Changing a nanobody against a bacterial calcium binding protein

The target is a bacterial calcium binding protein: MSRSKRATIDALIAEATVDCYNDSECVTGFYTMLEDNLAVPFRTAVLGVDVTVTGVDLGVDDQITAVCTRDRAKQRVPVLDLPLPTPPPDGVQWIDAYRHWLRGM

The starting binder is a nanobody, numbered sequentially along its chain: EVQLVESGGGLVQPGRSLTLSCAASGFTSNILAMGWYRQAPGKQRELVAAILGGWEIYADSVKGRFTISRDNAKNSIYLQMNSLRPEDTALYYCAAKTASSSSEYWGQGTQVTVSS

Modelled complex:
């Protein structure tokens, strides 16, 4: 990771986790940034299964999930597990920041 | 080591049934999807059926005849193939997709031959 990209990610992490006192509050901070900034809806595919991502949700286990729909049914996929399309939607920098924050823990 | 091992292929007469199994082992990350693909000689590999969570999809050519199922406790998927036709003759591969998106895993394949 370049110094410039790392500095940008660190700034995003700092913004998402402002005033957080524990890991759960930090996850909520990242959830808030994703809810506010991830451009939905967007399409992606998992092993040839086309799905539409319509939003993000925060589970009872403090896991941020993408809300995926197909054939009028809904499924939640951990947001860090979600394959991103090319080009990616606006707001994916917050997914990158969340991934980096988790790896640094 | 990550492995997908298919079994259950063989030679069957048209109209008969066959069940394929795929056992997954060595996975350390979440498996988002598993599926069956097939490749006949001289043709491109094509999707047969896949599971993503609770969603099942099928190729049009197998709808109503094939059923995919998953046993999470055994980390396995199955393909029940009913009313087999000569056109179903192919090498059948198990595939899995994990969260890292850069990795798709494939088995070695199991041959299904439908012949009179």
């Amino acid at each position: 990771m370049s110094r410039s990209k790392r500095a940008t990610i660190d700034a995003l992490i700092a913004e998402a986790t402002v005033d957080c006192y524990n890991d759960s509050e930090c996850v909520t901070g990242f959830y808030t940034m994703l809810e506010d900034n991830l451009a939905v809806p967007f399409r992606t595919a998992v092993l040839g299964v086309d799905v539409t991502v319509t939003g993000v949700d925060l589970g009872v286990d403090d896991q941020i999930t993408a809300v995926c729909t197909r054939d009028r049914a809904k499924q939640r996929v951990p947001v860090l597990d979600l394959p991103l399309p090319t080009p990616p939607p606006d707001g994916v920098q917050w997914i990158d920041a969340y991934r980096h924050w988790l790896r640094g823990m | 080591e990550v492995q997908l091992v298919e079994s259950g292929g063989g030679l069957v007469q048209p109209g008969r049934s066959l069940t394929l199994s795929c056992a997954a082992s060595g996975f350390t990350s979440n498996i988002l999807a598993m599926g069956w693909y097939r490749q006949a000689p001289g043709k491109q590999r094509e999707l047969v059926a896949a599971i993503l969570g609770g969603w099942e999809i099928y190729a049009d050519s197998v709808k109503g005849r094939f059923t995919i199922s998953r046993d999470n406790a055994k980390n396995s998927i199955y393909l029940q193939m009913n009313s087999l036709r000569p056109e179903d003759t192919a090498l059948y591969y198990c595939a899995a997709k994990t969260a890292s998106s850069s990795s798709e895993y494939w088995g070695q394949g199991t041959q299904v031959t439908v012949s009179s």

All structures and outcomes here are computed predictions, and none has been tested by experiment.

Problem. The starting binder is the first reference, and it has no reliable pose from which to read contacts. Had it carried G53H+I57L in CDR2, would it be predicted to hold the target more firmly?

Solution. No, about as firmly as before. Binder H53 lies against target P78 and hydrogen bonds to target D81, while binder L57 meets target V49. These contacts bring no clear gain, and the reference stays.

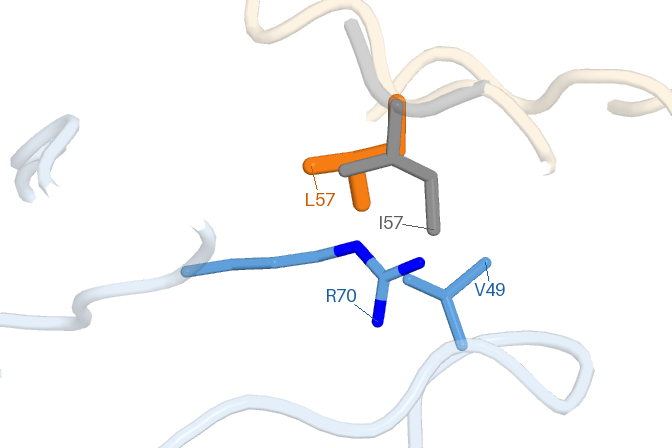
I57L beside target V49 and R70, with the old side chain gray, the new one orange and target residues blue. The close-ups each come from a single predicted structure, whose polar contacts are dashed; some don't hold up in repeat predictions, and the text doesn't count them.

Problem. Identify the impact on binding strength of L52F+E104M, in CDR2 and CDR3.

Solution. Predicted strength is essentially unaffected. A larger hydrophobic side chain and one less negative charge leave the pose unresolved.

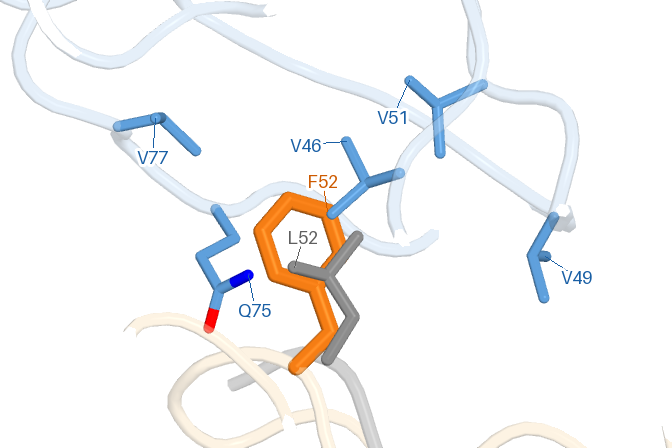
L52F with target V46, V49, V51, Q75 and V77.

Problem. Is binding better after L32Y+G53R, in CDR1 and CDR2, or not?

Solution. It is predicted to be worse. Both changes add bulk and polar groups, but without a dependable pose the cause is unclear.

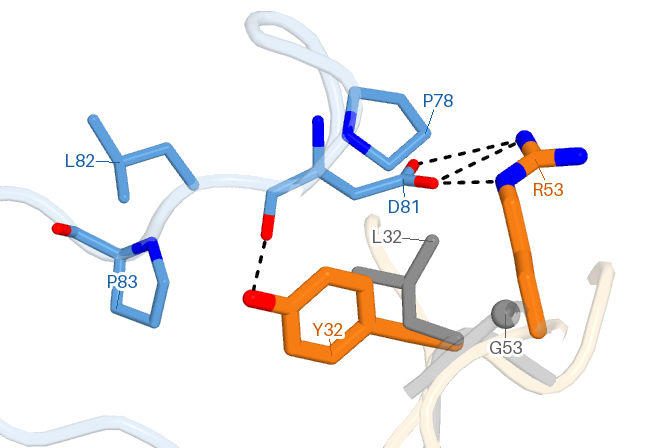
L32Y+G53R with target P78, D81, L82 and P83.

Problem. Had CDR2 carried L52N+W55K, would the binder hold on more firmly?

Solution. No, less firmly, by prediction. Trading two hydrophobic side chains for polar ones may remove useful packing surface, though no reliable pose confirms this.

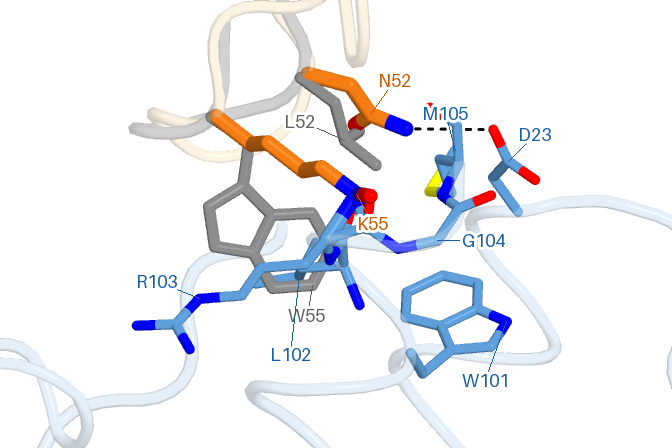
L52N+W55K with target D23 and W101 through M105.

Problem. Identify the impact of L52F alone.

Solution. Computed binding strength stays about the same, and the pose remains uncertain. The aromatic ring offers no evident advantage, with or without E104M.

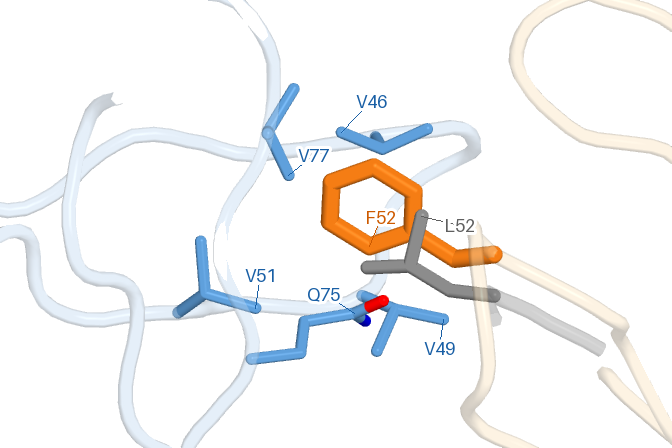
L52F among target V46, V49, V51, Q75 and V77.

Problem. Is binding better after A33M+I57M, which puts methionines into CDR1 and CDR2?

Solution. No better; predicted binding is about unchanged. There is still no trustworthy pose to interpret.

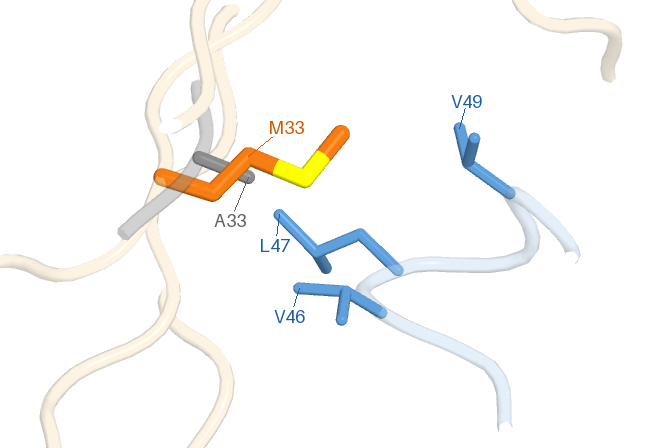
A33M with target V46, L47 and V49.

Problem. Had the starting binder carried K97Q in CDR3, would it hold the target more firmly?

Solution. Yes, it is predicted to, and this mutant becomes the reference. In a pose that is now well defined, binder Q97 rests against target V46 and L47 and hydrogen bonds to the L47 backbone. A neutral amide probably suits this hydrophobic patch better than lysine, whose charge is costly to bury.

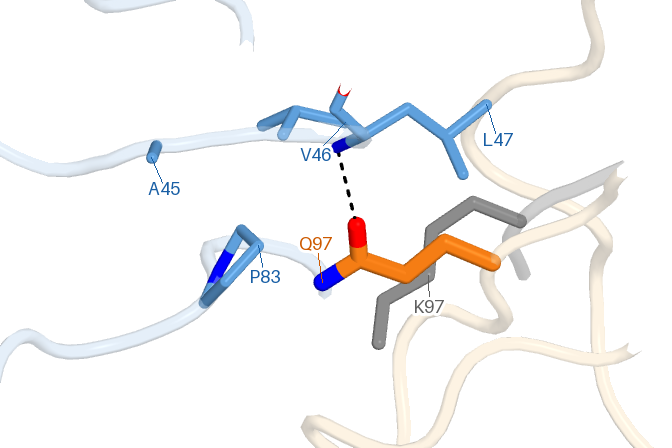
K97Q with target A45, V46, L47 and P83.

Problem. In the new reference, binder G53 has no consistent target contact, and binder A95 in CDR3 only grazes target L47. Identify the impact of G53R+A95Y.

Solution. Predicted binding strength decreases, and the pose becomes uncertain. Tyrosine may be too large for the space beside target L47, but its effect cannot be separated from the arginine's.

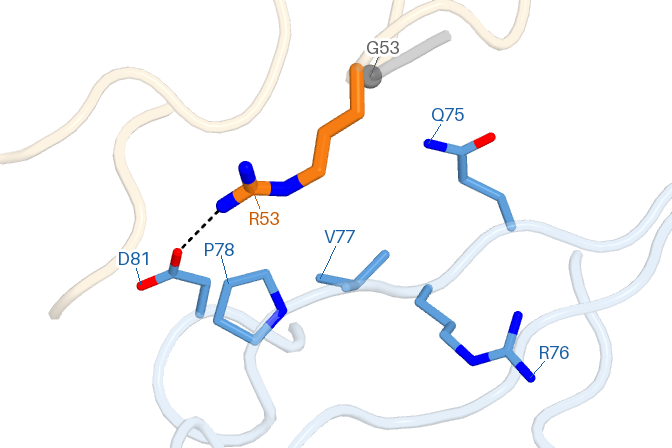
G53R with target Q75 through P78 and D81.

Problem. Binder W55 lies against target V51, C68, T69, R70 and Q75, while binder A96 in CDR3 just brushes target L47. Is binding better after W55E+A96V, or not?

Solution. It is computed to be worse, with no reliable pose. Glutamate could in principle pair with target R70, but it probably cannot replace the broad face of tryptophan. The valine may also contribute.

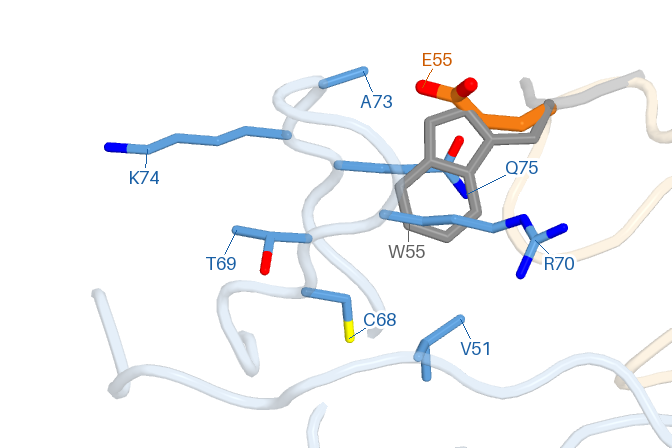
W55E with target V51, C68 through R70 and A73 through Q75.

Problem. Binder A99 in CDR3 touches target D81. With A99N, would the binder hold on more firmly?

Solution. No, about as firmly in the prediction. N99 keeps no regular contact with the target, which suggests that the alanine's contact is worth little.

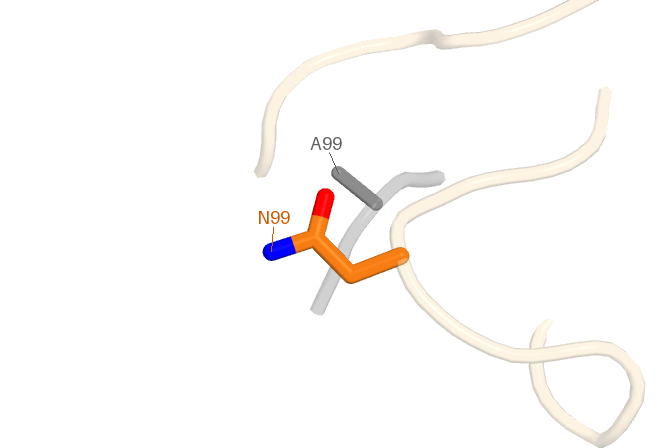
A99N, with no target residue near enough to draw.

Problem. Binder G35 in CDR1 scarcely reaches target L47, and binder W55 covers the patch around target V51 and R70. Identify the impact of G35L+W55Q.

Solution. Predicted binding strength falls sharply, and the pose is no longer clear. Glutamine may sacrifice the ring's packing, while leucine may crowd a position that had no side chain.

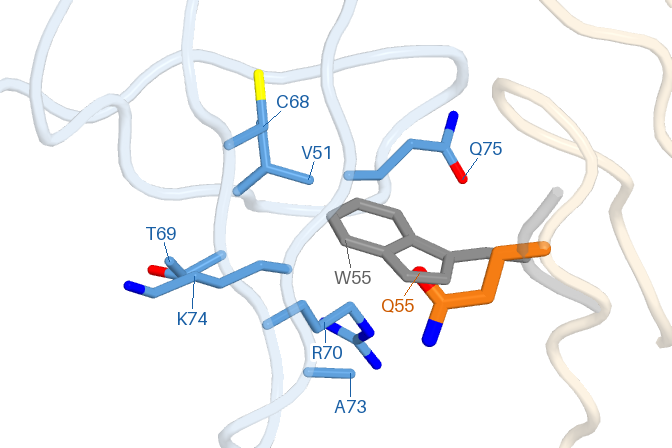
W55Q with target V51, C68 through R70 and A73 through Q75.

Problem. Is binding better after W55Q alone, at that same patch?

Solution. No, it is predicted to be worse, again without a settled pose. This isolates the value of W55, whose flat ring likely covers the target's strands as a small polar group cannot. The loss is milder than with G35L+W55Q, implying that G35L does harm of its own in that pair.

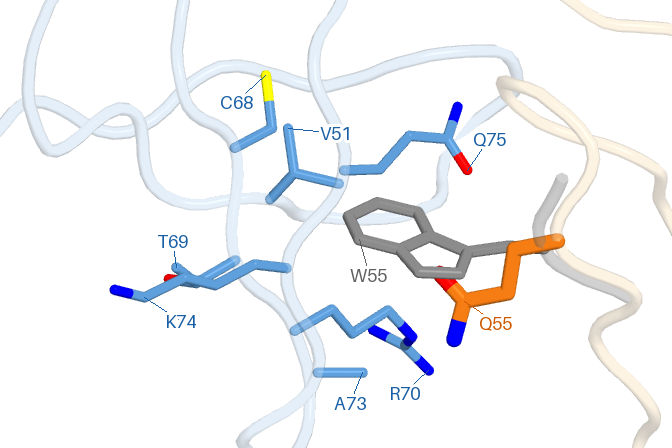
W55Q beside target residues including V51, C68, R70 and Q75.

Problem. Binder A99 touches target D81, and binder E104 lies against target L47. Had CDR3 carried A99K+E104F, would the binder hold on more firmly?

Solution. Yes, far more firmly by prediction, and both changes join K97Q in the reference. Binder K99 forms a salt bridge with target D81, and binder F104 sits against target L47. Elsewhere, binder I57 gains contact with target R70 and binder S100 makes a backbone-to-backbone hydrogen bond with target D81, while binder Q97 stops packing against target L47. The likely explanation is better matching, with a positive charge facing an acid and a nonpolar ring facing a leucine, though neither change can take the credit alone.

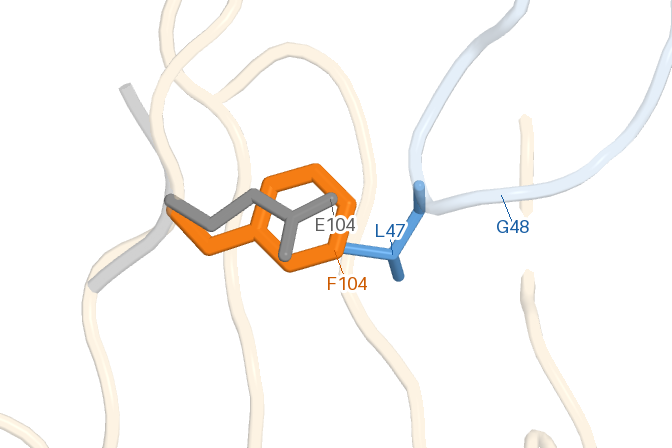
E104F with target L47 and G48.

Problem. Binder M34 in CDR1 grazes target L47, and the backbone of binder G54 in CDR2 hydrogen bonds to target Q75. Identify the impact of M34I+G54I.

Solution. Predicted binding strength increases, and the reference takes on both changes. I54 keeps the backbone bond and adds side chain packing against target Q75, while I34 remains marginal to the interface. The added packing is a plausible cause, but an effect of I34 within the nanobody is also possible.

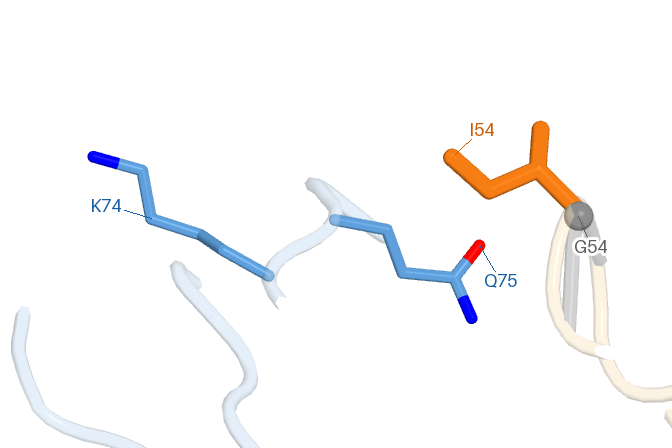
G54I with target K74 and Q75.

Problem. Binder L32 contacts target V46 and D81, and binder A96 brushes target L47. Is binding better after L32N+A96G, or not?

Solution. It is predicted to be far worse, and the pose becomes unreliable. Asparagine probably covers target V46 poorly, and glycine may loosen the base of CDR3. Either or both could be responsible.

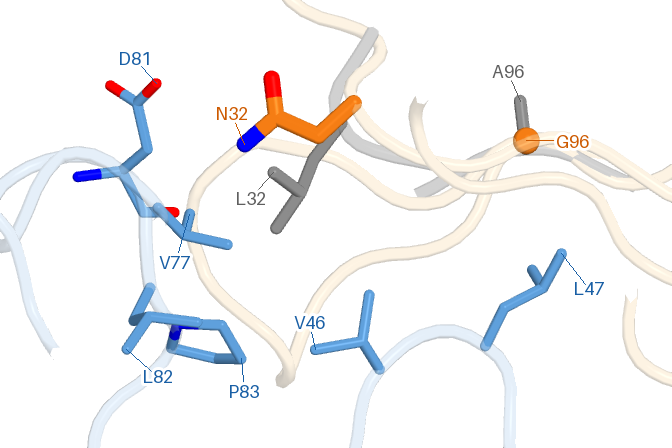
L32N+A96G with target V46, L47, V77 and D81 through P83.

Problem. Binder G53 now lightly touches target Q75, and binder S100 bonds backbone to backbone with target D81. With G53R+S100G, would the binder hold on more firmly?

Solution. No, the modelled hold is about the same, and the reference stays. G100 keeps the backbone bond, which needs no side chain. R53 gains packing against target V77, while binder K99 loses its salt bridge, so gain and loss may cancel. Arginine at 53 is evidently tolerated in this setting.

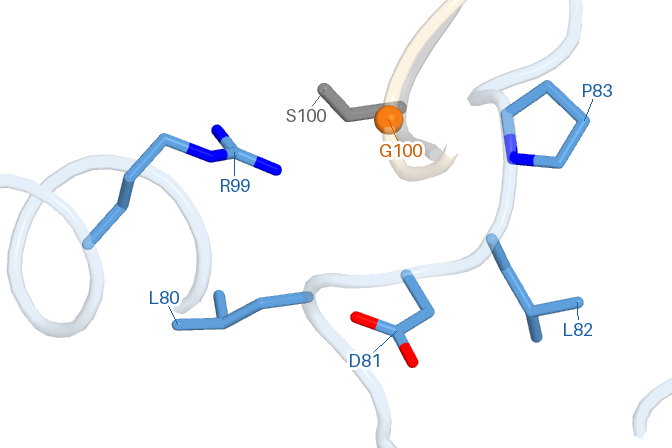
S100G with target L80 through P83 and target R99.

Problem. Binder A33 sits against target L47. Identify the impact of A33L.

Solution. Predicted binding strength decreases, although contacts spread. L33 reaches target V46, L47 and V49, the binder's own L47 meets target V49, and binder Q97 and W106 pack against target L47. The salt bridge from binder K99 to target D81 disappears, but the previous mutant loses it with no net cost, so contacts alone do not explain the result. The extra bulk may shift an already snug fit, a cost that A33M+I57M need not show in a binder with no settled pose.

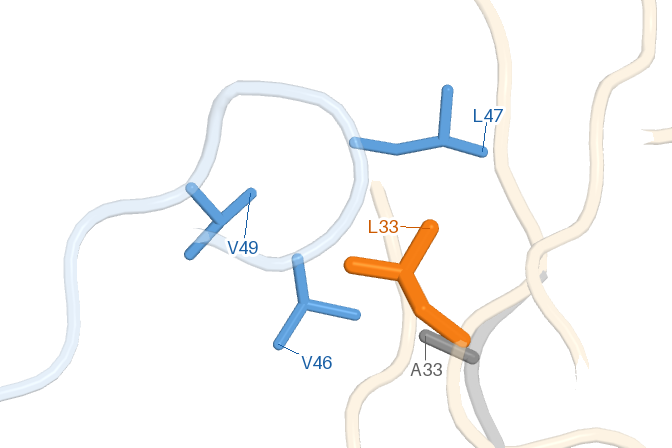
A33L with target V46, L47 and V49.

Problem. Binder I34 grazes target L47, while binder L52 lies against target V46 and hydrogen bonds through its backbone to target Q75. Is binding better after I34M+L52F?

Solution. No better; predicted binding is about unchanged. F52 keeps both interactions and also reaches target V51 and V77, and M34 stays peripheral. Binder Q97 shifts its packing from target V46 to target L47. As before, the larger ring seems tolerated without adding a benefit.

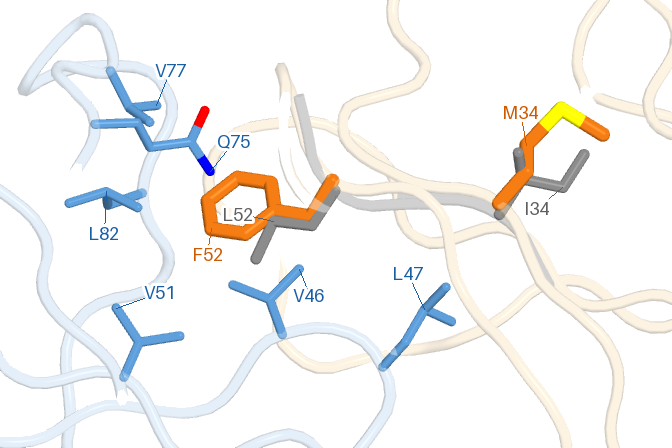
I34M+L52F with target V46, L47, V51, Q75, V77 and L82.

The best design overall carries M34I+G54I+K97Q+A99K+E104F. It has a confidently modelled interface and is predicted to bind far better than the start: EVQLVESGGGLVQPGRSLTLSCAASGFTSNILAIGWYRQAPGKQRELVAAILGIWEIYADSVKGRFTISRDNAKNSIYLQMNSLRPEDTALYYCAAQTKSSSSFYWGQGTQVTVSS

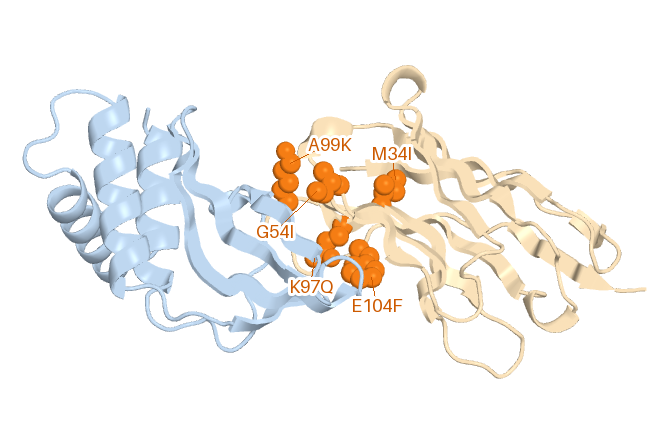
The final complex, with the target pale blue, the binder pale orange and the side chains of M34I+G54I+K97Q+A99K+E104F as orange spheres.

The predictions favor a binder that surrounds target V46 and L47 with uncharged, mostly hydrophobic side chains. Binder L32, A33, L52 and F104 supply the packing, while Q97 and framework Y37 also hydrogen bond to the backbone of target L47. Glutamine in place of lysine at 97 is the one gain traced to a single change.

On the target's strands around V51, R70 and Q75, the predictions favor tryptophan at binder position 55, flanked by I54 and I57, with the backbone at 52 and 54 bonding to target Q75. At target D81, they favor lysine at binder position 99, tested only together with F104, and a backbone bond from position 100, which serine or glycine can provide.

They disfavor polar or charged replacements for binder W55 and leucine in place of A33. Added bulk at binder positions 35 and 95 and replacements for L32 or A96 also look risky, though these appear only in paired changes. Extra contacts, as A33L shows, do not by themselves mean stronger predicted binding.